A binder to this site must cover greasy helix and strand surfaces while accommodating the charged side chains among them. The target is a PilZ domain-containing protein from unclassified Elusimicrobiota, and the binder is a nanobody. All structures and binding outcomes here are model predictions, not experimental findings.

Target sequence: MSPSRDKEYLPVSIRISMEESPFWGRIMAISPEKVELLSQFEFKKDKMLALEFELCGEKLEDIRGVVAAVLKDACGYFHYSLNLSDHNQQKALLEKILRLTAKT

Starting nanobody: EVQLVESGGGLVQAGGSLRLFCAASGFTFDNPSSAWLRQAPGKRREWVALIFRNGRTDYADSVKDRFTISRDNAKNTVSLQMNSLKPEDTAIYFCARVDYLLGVLWGQGTQVTVSS

Predicted starting complex, target first:
Amino acid sequence: MSPSRDKEYLPVSIRISMEESPFWGRIMAISPEKVELLSQFEFKKDKMLALEFELCGEKLEDIRGVVAAVLKDACGYFHYSLNLSDHNQQKALLEKILRLTAKT
Amino acid sequence: EVQLVESGGGLVQAGGSLRLFCAASGFTFDNPSSAWLRQAPGKRREWVALIFRNGRTDYADSVKDRFTISRDNAKNTVSLQMNSLKPEDTAIYFCARVDYLLGVLWGQGTQVTVSS
Repeated sequence: MSPSRDKEYLPVSIRISMEESPFWGRIMAISPEKVELLSQFEFKKDKMLALEFELCGEKLEDIRGVVAAVLKDACGYFHYSLNLSDHNQQKALLEKILRLTAKT
Repeated sequence: EVQLVESGGGLVQAGGSLRLFCAASGFTFDNPSSAWLRQAPGKRREWVALIFRNGRTDYADSVKDRFTISRDNAKNTVSLQMNSLKPEDTAIYFCARVDYLLGVLWGQGTQVTVSS
């Protein structure tokens, strides 16, 4: 049921500290509580990642998630499941998802 | 394929109450973030109540203290208790669920009409 990596995705900038250059990847699935992330860069389980991306033309910054699971595929890409726990962040994501997917 | 179905809408006098229900028509997974939204004539669809996977809730200012969103996990339903209804609450009410595995699911809507 999750989108395949050949389907729509959101390009994402991934930051582990304010002093390092960001990494990049692809958001393959998103909900208020979880993000499925694909990247060539290795992050350890339990690492906090800060995400910056656009959702339908609107920029979201400093979306924080913790690596809950990681799997390396046969092509060398890392597949991550990130848990999002901040309520204000979850509310903002839910509001945007609902607005952007609602039919008028 | 999973579909959401709203029920419980209808005509009610101002000051009255209604309870809306949102049920999944097929197999679903646990406790997704869910919402009730409404669309009044000539207006955009706007959320009125949110319930998150952990059970936290949020309400639009216009319905706070009058509406209560709740979830019955055993019946896989989300409901909206609407009290002290006003004519301005007249709208088509929609439920939505955002699930990590299933994506975003929308119902077809149920009409609520509040007469003065």

Numbering is sequential along each chain, not by an antibody scheme. Substitutions are always in the binder, and each candidate is compared with the template, the best design so far.

## Candidate 1

F52I with Y100N ranks far lower than the starting template. In that template, CDR2's F52 lies against target helix residues H87, Q90, K91 and L94, while CDR3's Y100 covers target A29 and K34 to E36. The candidate cannot be placed reliably, perhaps because it gives up both rings at once.

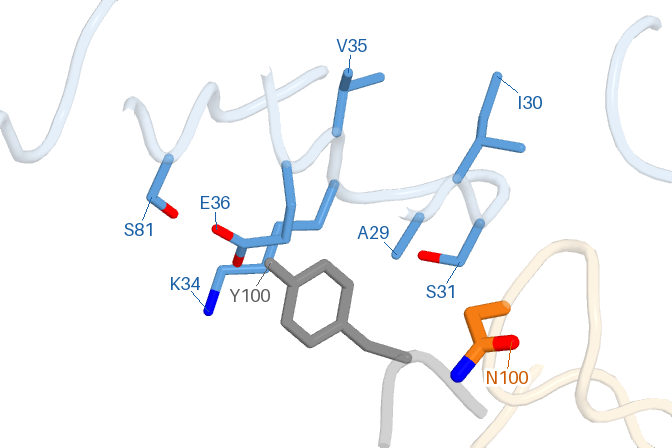
Y100N near target A29, K34, V35 and E36, with the old side chain gray, the new one orange and target residues blue. The close-ups each come from a single predicted structure, whose polar contacts are dashed; the description keeps to bonds found in a majority of the models.

## Candidate 2

S33R, A35I and L101Y together underperform badly in silico. In CDR1, S33 touches target P32 and L94 and hydrogen-bonds to target E33, and A35 meets target L98. CDR3's L101 has no stable partner. No dependable complex emerges, so crowding at the small CDR1 positions is only a conjecture.

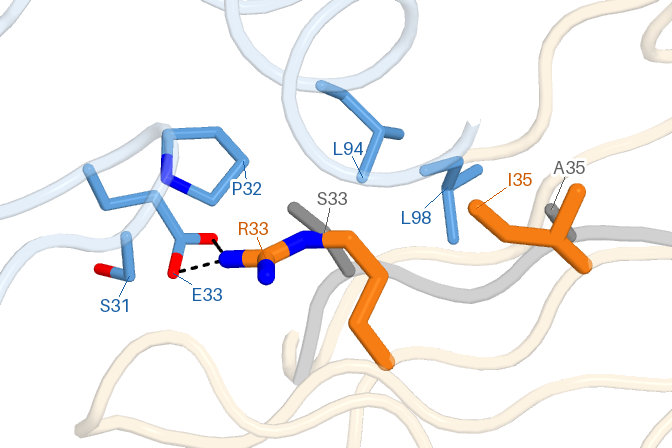
S33R and A35I beside target P32, E33, L94 and L98.

## Candidate 3

L50R with R56P is predicted to weaken binding greatly. These CDR2 residues originally contact target L94 and H87, respectively. The new binding mode is uncertain, but arginine would bring charge to a nonpolar contact, and proline could distort the loop.

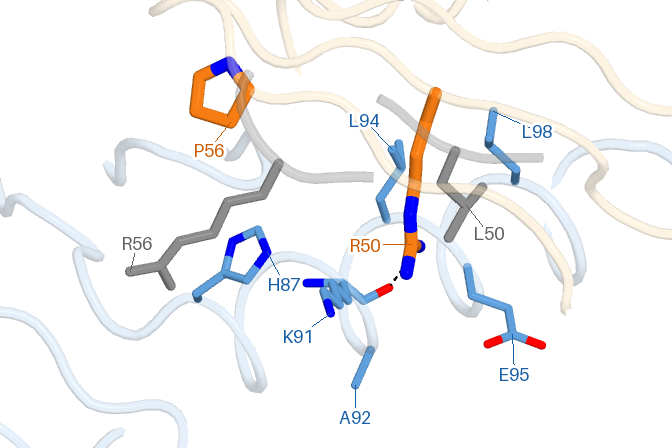
L50R and R56P near target H87, K91 and L94.

## Candidate 4

A35V with Y100N is computed to be highly unfavorable. Valine enlarges the side chain facing target L98, and asparagine removes the ring over target A29 and K34 to E36. With no trustworthy placement, the two effects cannot be separated.

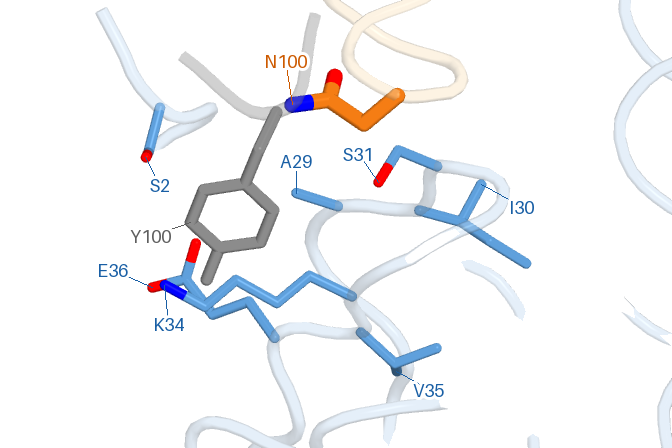
Y100N near target A29, K34 and E36, with the variant laid onto the earlier pose.

## Candidate 5

S33D alone is predicted to be harmless, ranking about level with the template, which stays. Aspartate still touches target P32 and L94, but trades the hydrogen bond to target E33 for a close approach of like charges. Binder R53 also loses its backbone hydrogen bond to that glutamate. The contacts do not explain this tolerance.

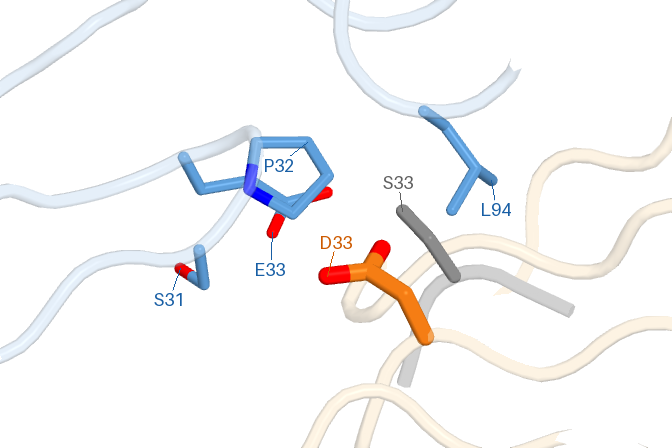
S33D among target S31, P32, E33 and L94.

## Candidate 6

S33D with Y100F outperforms the template in silico and replaces it. Because S33D alone is neutral, the gain points to Y100F, at least alongside aspartate. F100 keeps target A29, K34 and E36, leaves V35, and forms a backbone-to-backbone hydrogen bond with target I30, which binder L102 now also touches. Removing the hydroxyl may let CDR3 settle closer to the strand.

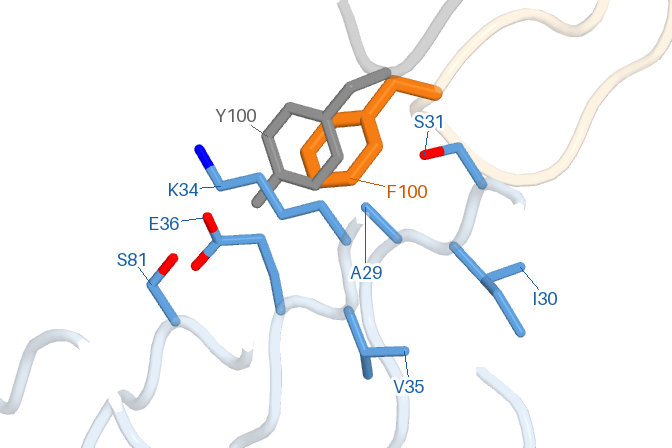
Y100F beside target A29, I30, K34 and E36.

## Candidate 7

A35V, R56N and V98I rank far below the new template. There, A35 meets target L98, R56 meets target H87, and CDR3's V98 only grazes target S31, P32, L94 and I97. The candidate has no reliable docked arrangement. Added bulk beside the helix is one possible cause, and shortening R56 is another.

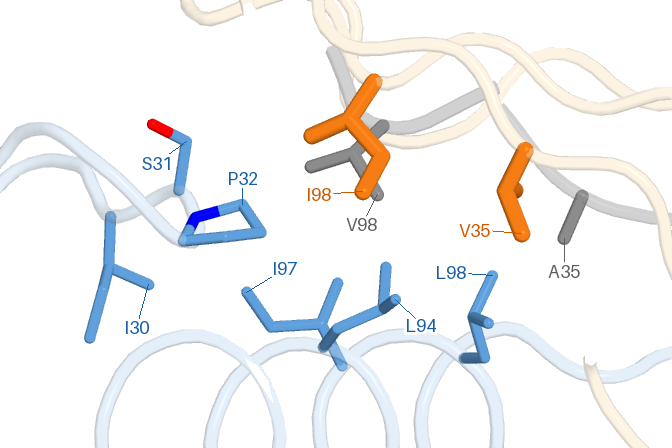
V98I and A35V near target P32, L94, I97 and L98.

## Candidate 8

L50T with R53Q is predicted to be very harmful. Threonine still reaches target L94, but glutamine only brushes target E33, which CDR2's arginine contacted firmly. Despite gains elsewhere, binder A35, W47 and L102 lose their packing against target L98, E95 and I30, respectively. A smaller, more polar residue 50 may seat the helix less well.

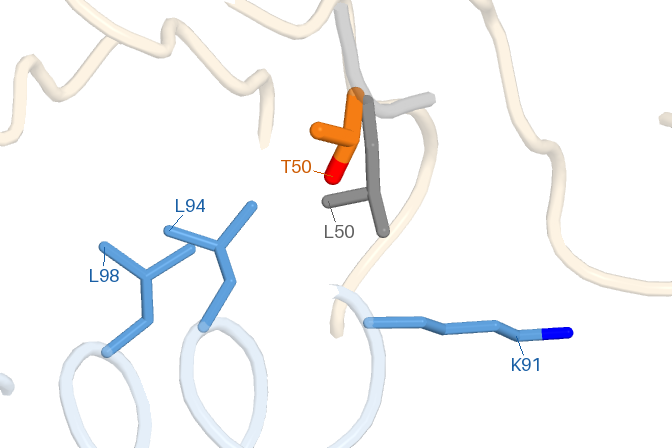
L50T facing target K91, L94 and L98.

## Candidate 9

D33E with V104N is computed to be strongly unfavorable. The binder's new glutamate leaves target P32 and L94 to hydrogen-bond with target S31 and the backbone of target E33, whose like charge remains close. In CDR3, N104 replaces valine's packing against target T101 with a hydrogen bond. The binder shifts, separating its A35 and L50 from target L98 and L94. The added polar bonds apparently do not repay the lost nonpolar contact.

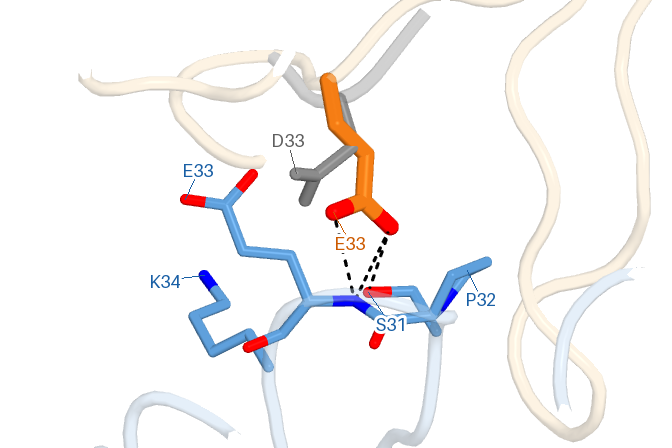
D33E near target S31, P32 and E33, with the old binder laid onto the new pose.

## Candidate 10

L50Y, D99Y and L101N underperform by a wide margin in silico. In the template, L50 contacts target L94, L101 contacts target A29, and CDR3's D99 skims target I30. The new complex is too uncertain to interpret, though tyrosine may be too large at position 50.

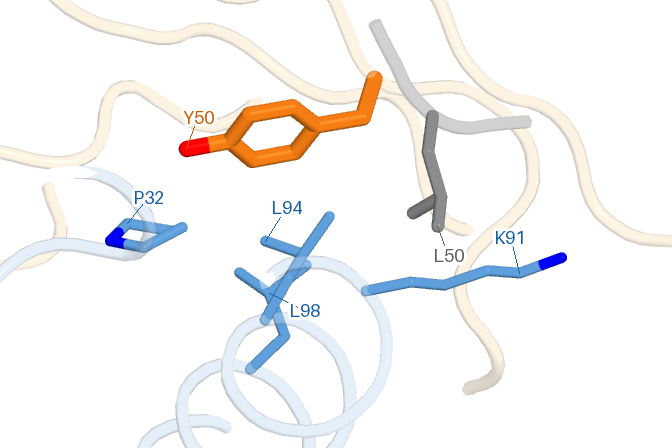
L50Y near target P32, K91, L94 and L98.

## Candidate 11

D58Y, F100N and L101Y are predicted to strengthen binding, and all three enter the template. In CDR2, Y58 stays against target K91 but gives up aspartate's salt bridge to it and hydrogen bond to target H87. N100 retains only light contact with target I30 and S31. Y101 takes over the backbone hydrogen bond to target I30 and reaches target L55, C56 and I97, whereas leucine touched target A29. Binder R53 gains a salt bridge to target E33.

The aromatic anchor appears to move along CDR3 into a hydrophobic patch, although no substitution is isolated. N100 and Y101 each appeared in earlier losing candidates, so their value probably depends on the accompanying changes.

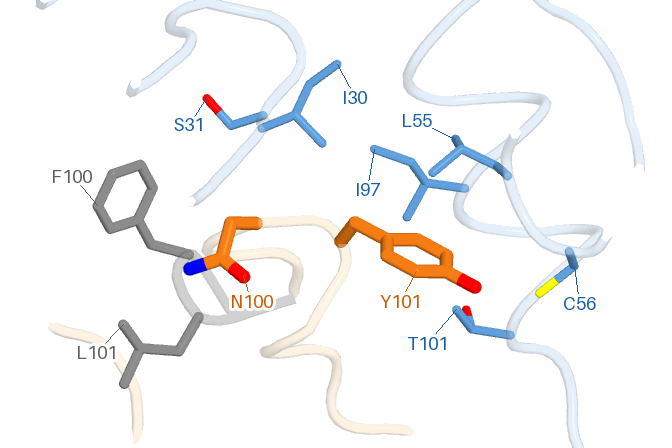
L101Y and F100N near target I30, L55, C56 and I97, with the old binder laid onto the new pose.

## Candidate 12

A96I alone is predicted to weaken binding sharply. A96, at the base of CDR3, makes only glancing contact with target L98, and the isoleucine variant cannot be docked with confidence. A branched side chain may disturb the interface or the loop's own footing, so light contact need not mean spare room.

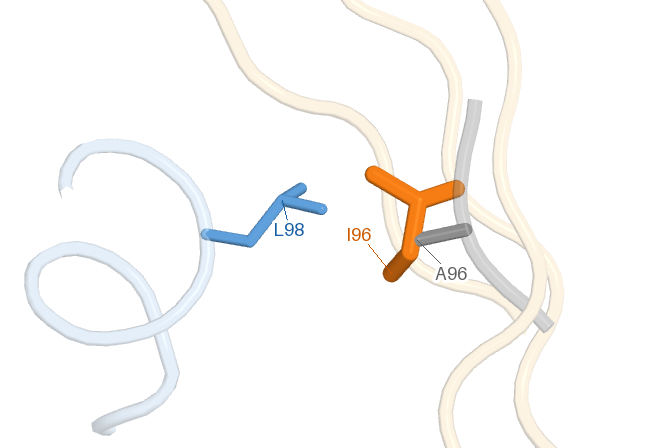
A96I beside target L98.

## Candidate 13

L102W alone is predicted to be helpful and is carried forward. Leucine at this CDR3 position scarcely reaches target E8. Tryptophan hydrogen-bonds to E8 and spreads across target E8, Y9, L10, M28 and A29. Its broad ring and NH donor plausibly suit this nonpolar surface with an acidic edge.

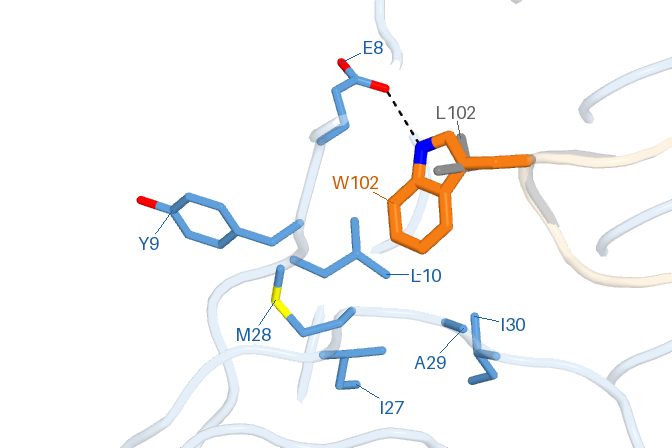
L102W against target E8, Y9, L10, M28 and A29.

## Candidate 14

R53Y with V98Q ranks far lower than the updated template. Tyrosine cannot reproduce R53's salt bridge to target E33, and glutamine puts an amide where V98 meets target L94 and I97. Either could matter, but no credible complex is available to distinguish them.

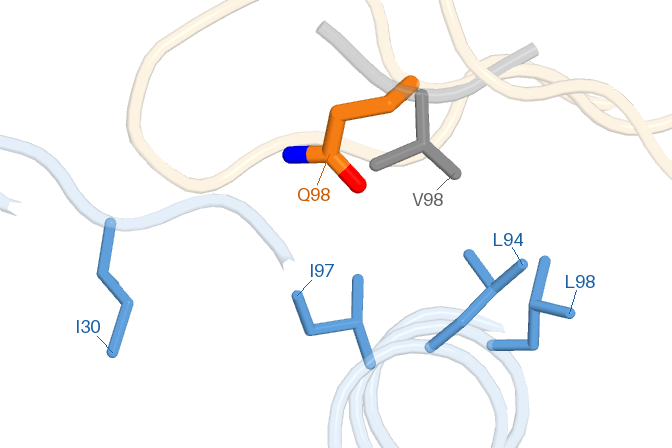
V98Q near target L94, I97 and L98, with the variant laid onto the earlier pose.

## Candidate 15

D33V, R53Y and D99L underperform in silico. V33 removes the like-charge pairing and contacts target P32, E33 and L94, while L99, like aspartate, hardly touches target S31. Y53 makes a backbone hydrogen bond to target E33, but the salt bridge is gone. Binder F52 and V98 also lose target K91 and I97, respectively. These losses may outweigh any relief from repulsion.

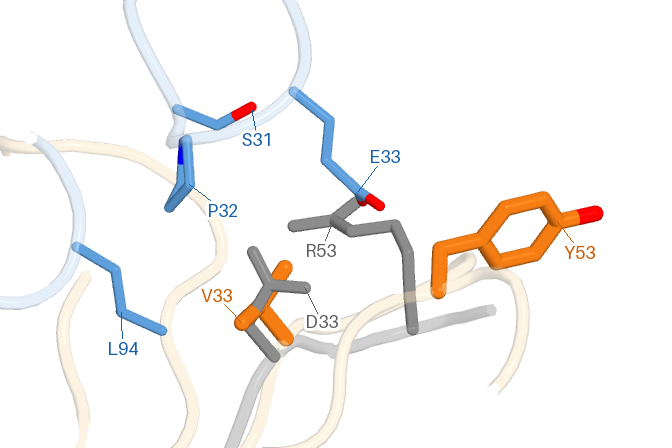
D33V and R53Y near target P32, E33 and L94.

## Candidate 16

R53L, N100P and W102D are computed to be unfavorable. L53 contacts target E33 and bonds to it through the backbone, but cannot form a salt bridge. P100 gains a backbone hydrogen bond with target I30 and contact with target S31 and K34. D102 loses tryptophan's entire footprint, possibly repelled by target E8. The binder shifts, and its D33 and V98 leave target L94.

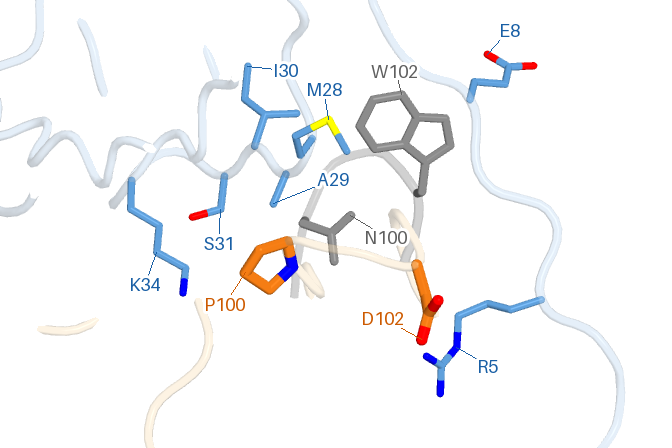
W102D and N100P near target E8, M28, A29, I30 and K34.

## What the predictions favor

Candidate 13 is the best design overall. It carries S33D, D58Y, Y100N, L101Y and L102W, has a confidently modelled interface, and ranks far higher than the start.

Final nanobody: EVQLVESGGGLVQAGGSLRLFCAASGFTFDNPDSAWLRQAPGKRREWVALIFRNGRTYYADSVKDRFTISRDNAKNTVSLQMNSLKPEDTAIYFCARVDNYWGVLWGQGTQVTVSS

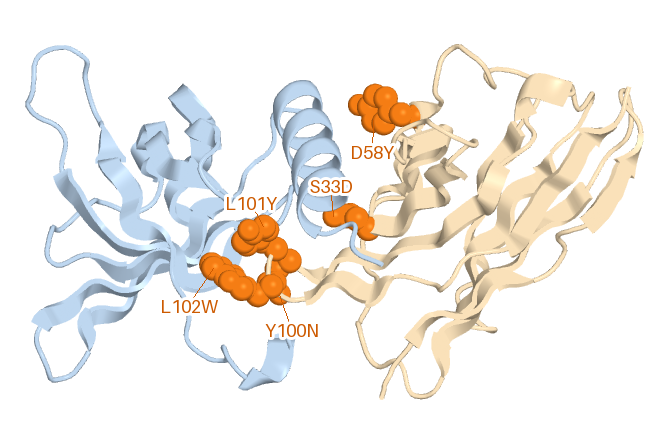
The final complex, with the target pale blue, the binder pale orange and side chains that differ from the start as orange spheres.

The predictions favor aromatic anchors in CDR3. Binder W102, supported by a single substitution, covers target E8 to L10, M28 and A29. Binder Y101 fits against target L55, I97 and T101 while its backbone pairs with target I30. With these in place, position 100 needs no ring.

Along the target helix, the favored design keeps compact nonpolar residues at binder A35, L50, A96 and V98, around target L94, I97 and L98. Binder F52, Y58 and framework W47 flank target K91, while framework L37 and W106 cover target L98, and binder V104 meets target T101. At the polar rim, binder R53 pairs with target E33 and binder R56 hydrogen-bonds to target H87 and Q90. Binder position 33 tolerates serine or aspartate.

The predictions argue against enlarging binder A35, A96 or V98, replacing L50, removing R53's positive charge, or trading nonpolar packing for hydrogen bonds. Of these warnings, only A96I is tested alone, and the rest are inferred from combined substitutions.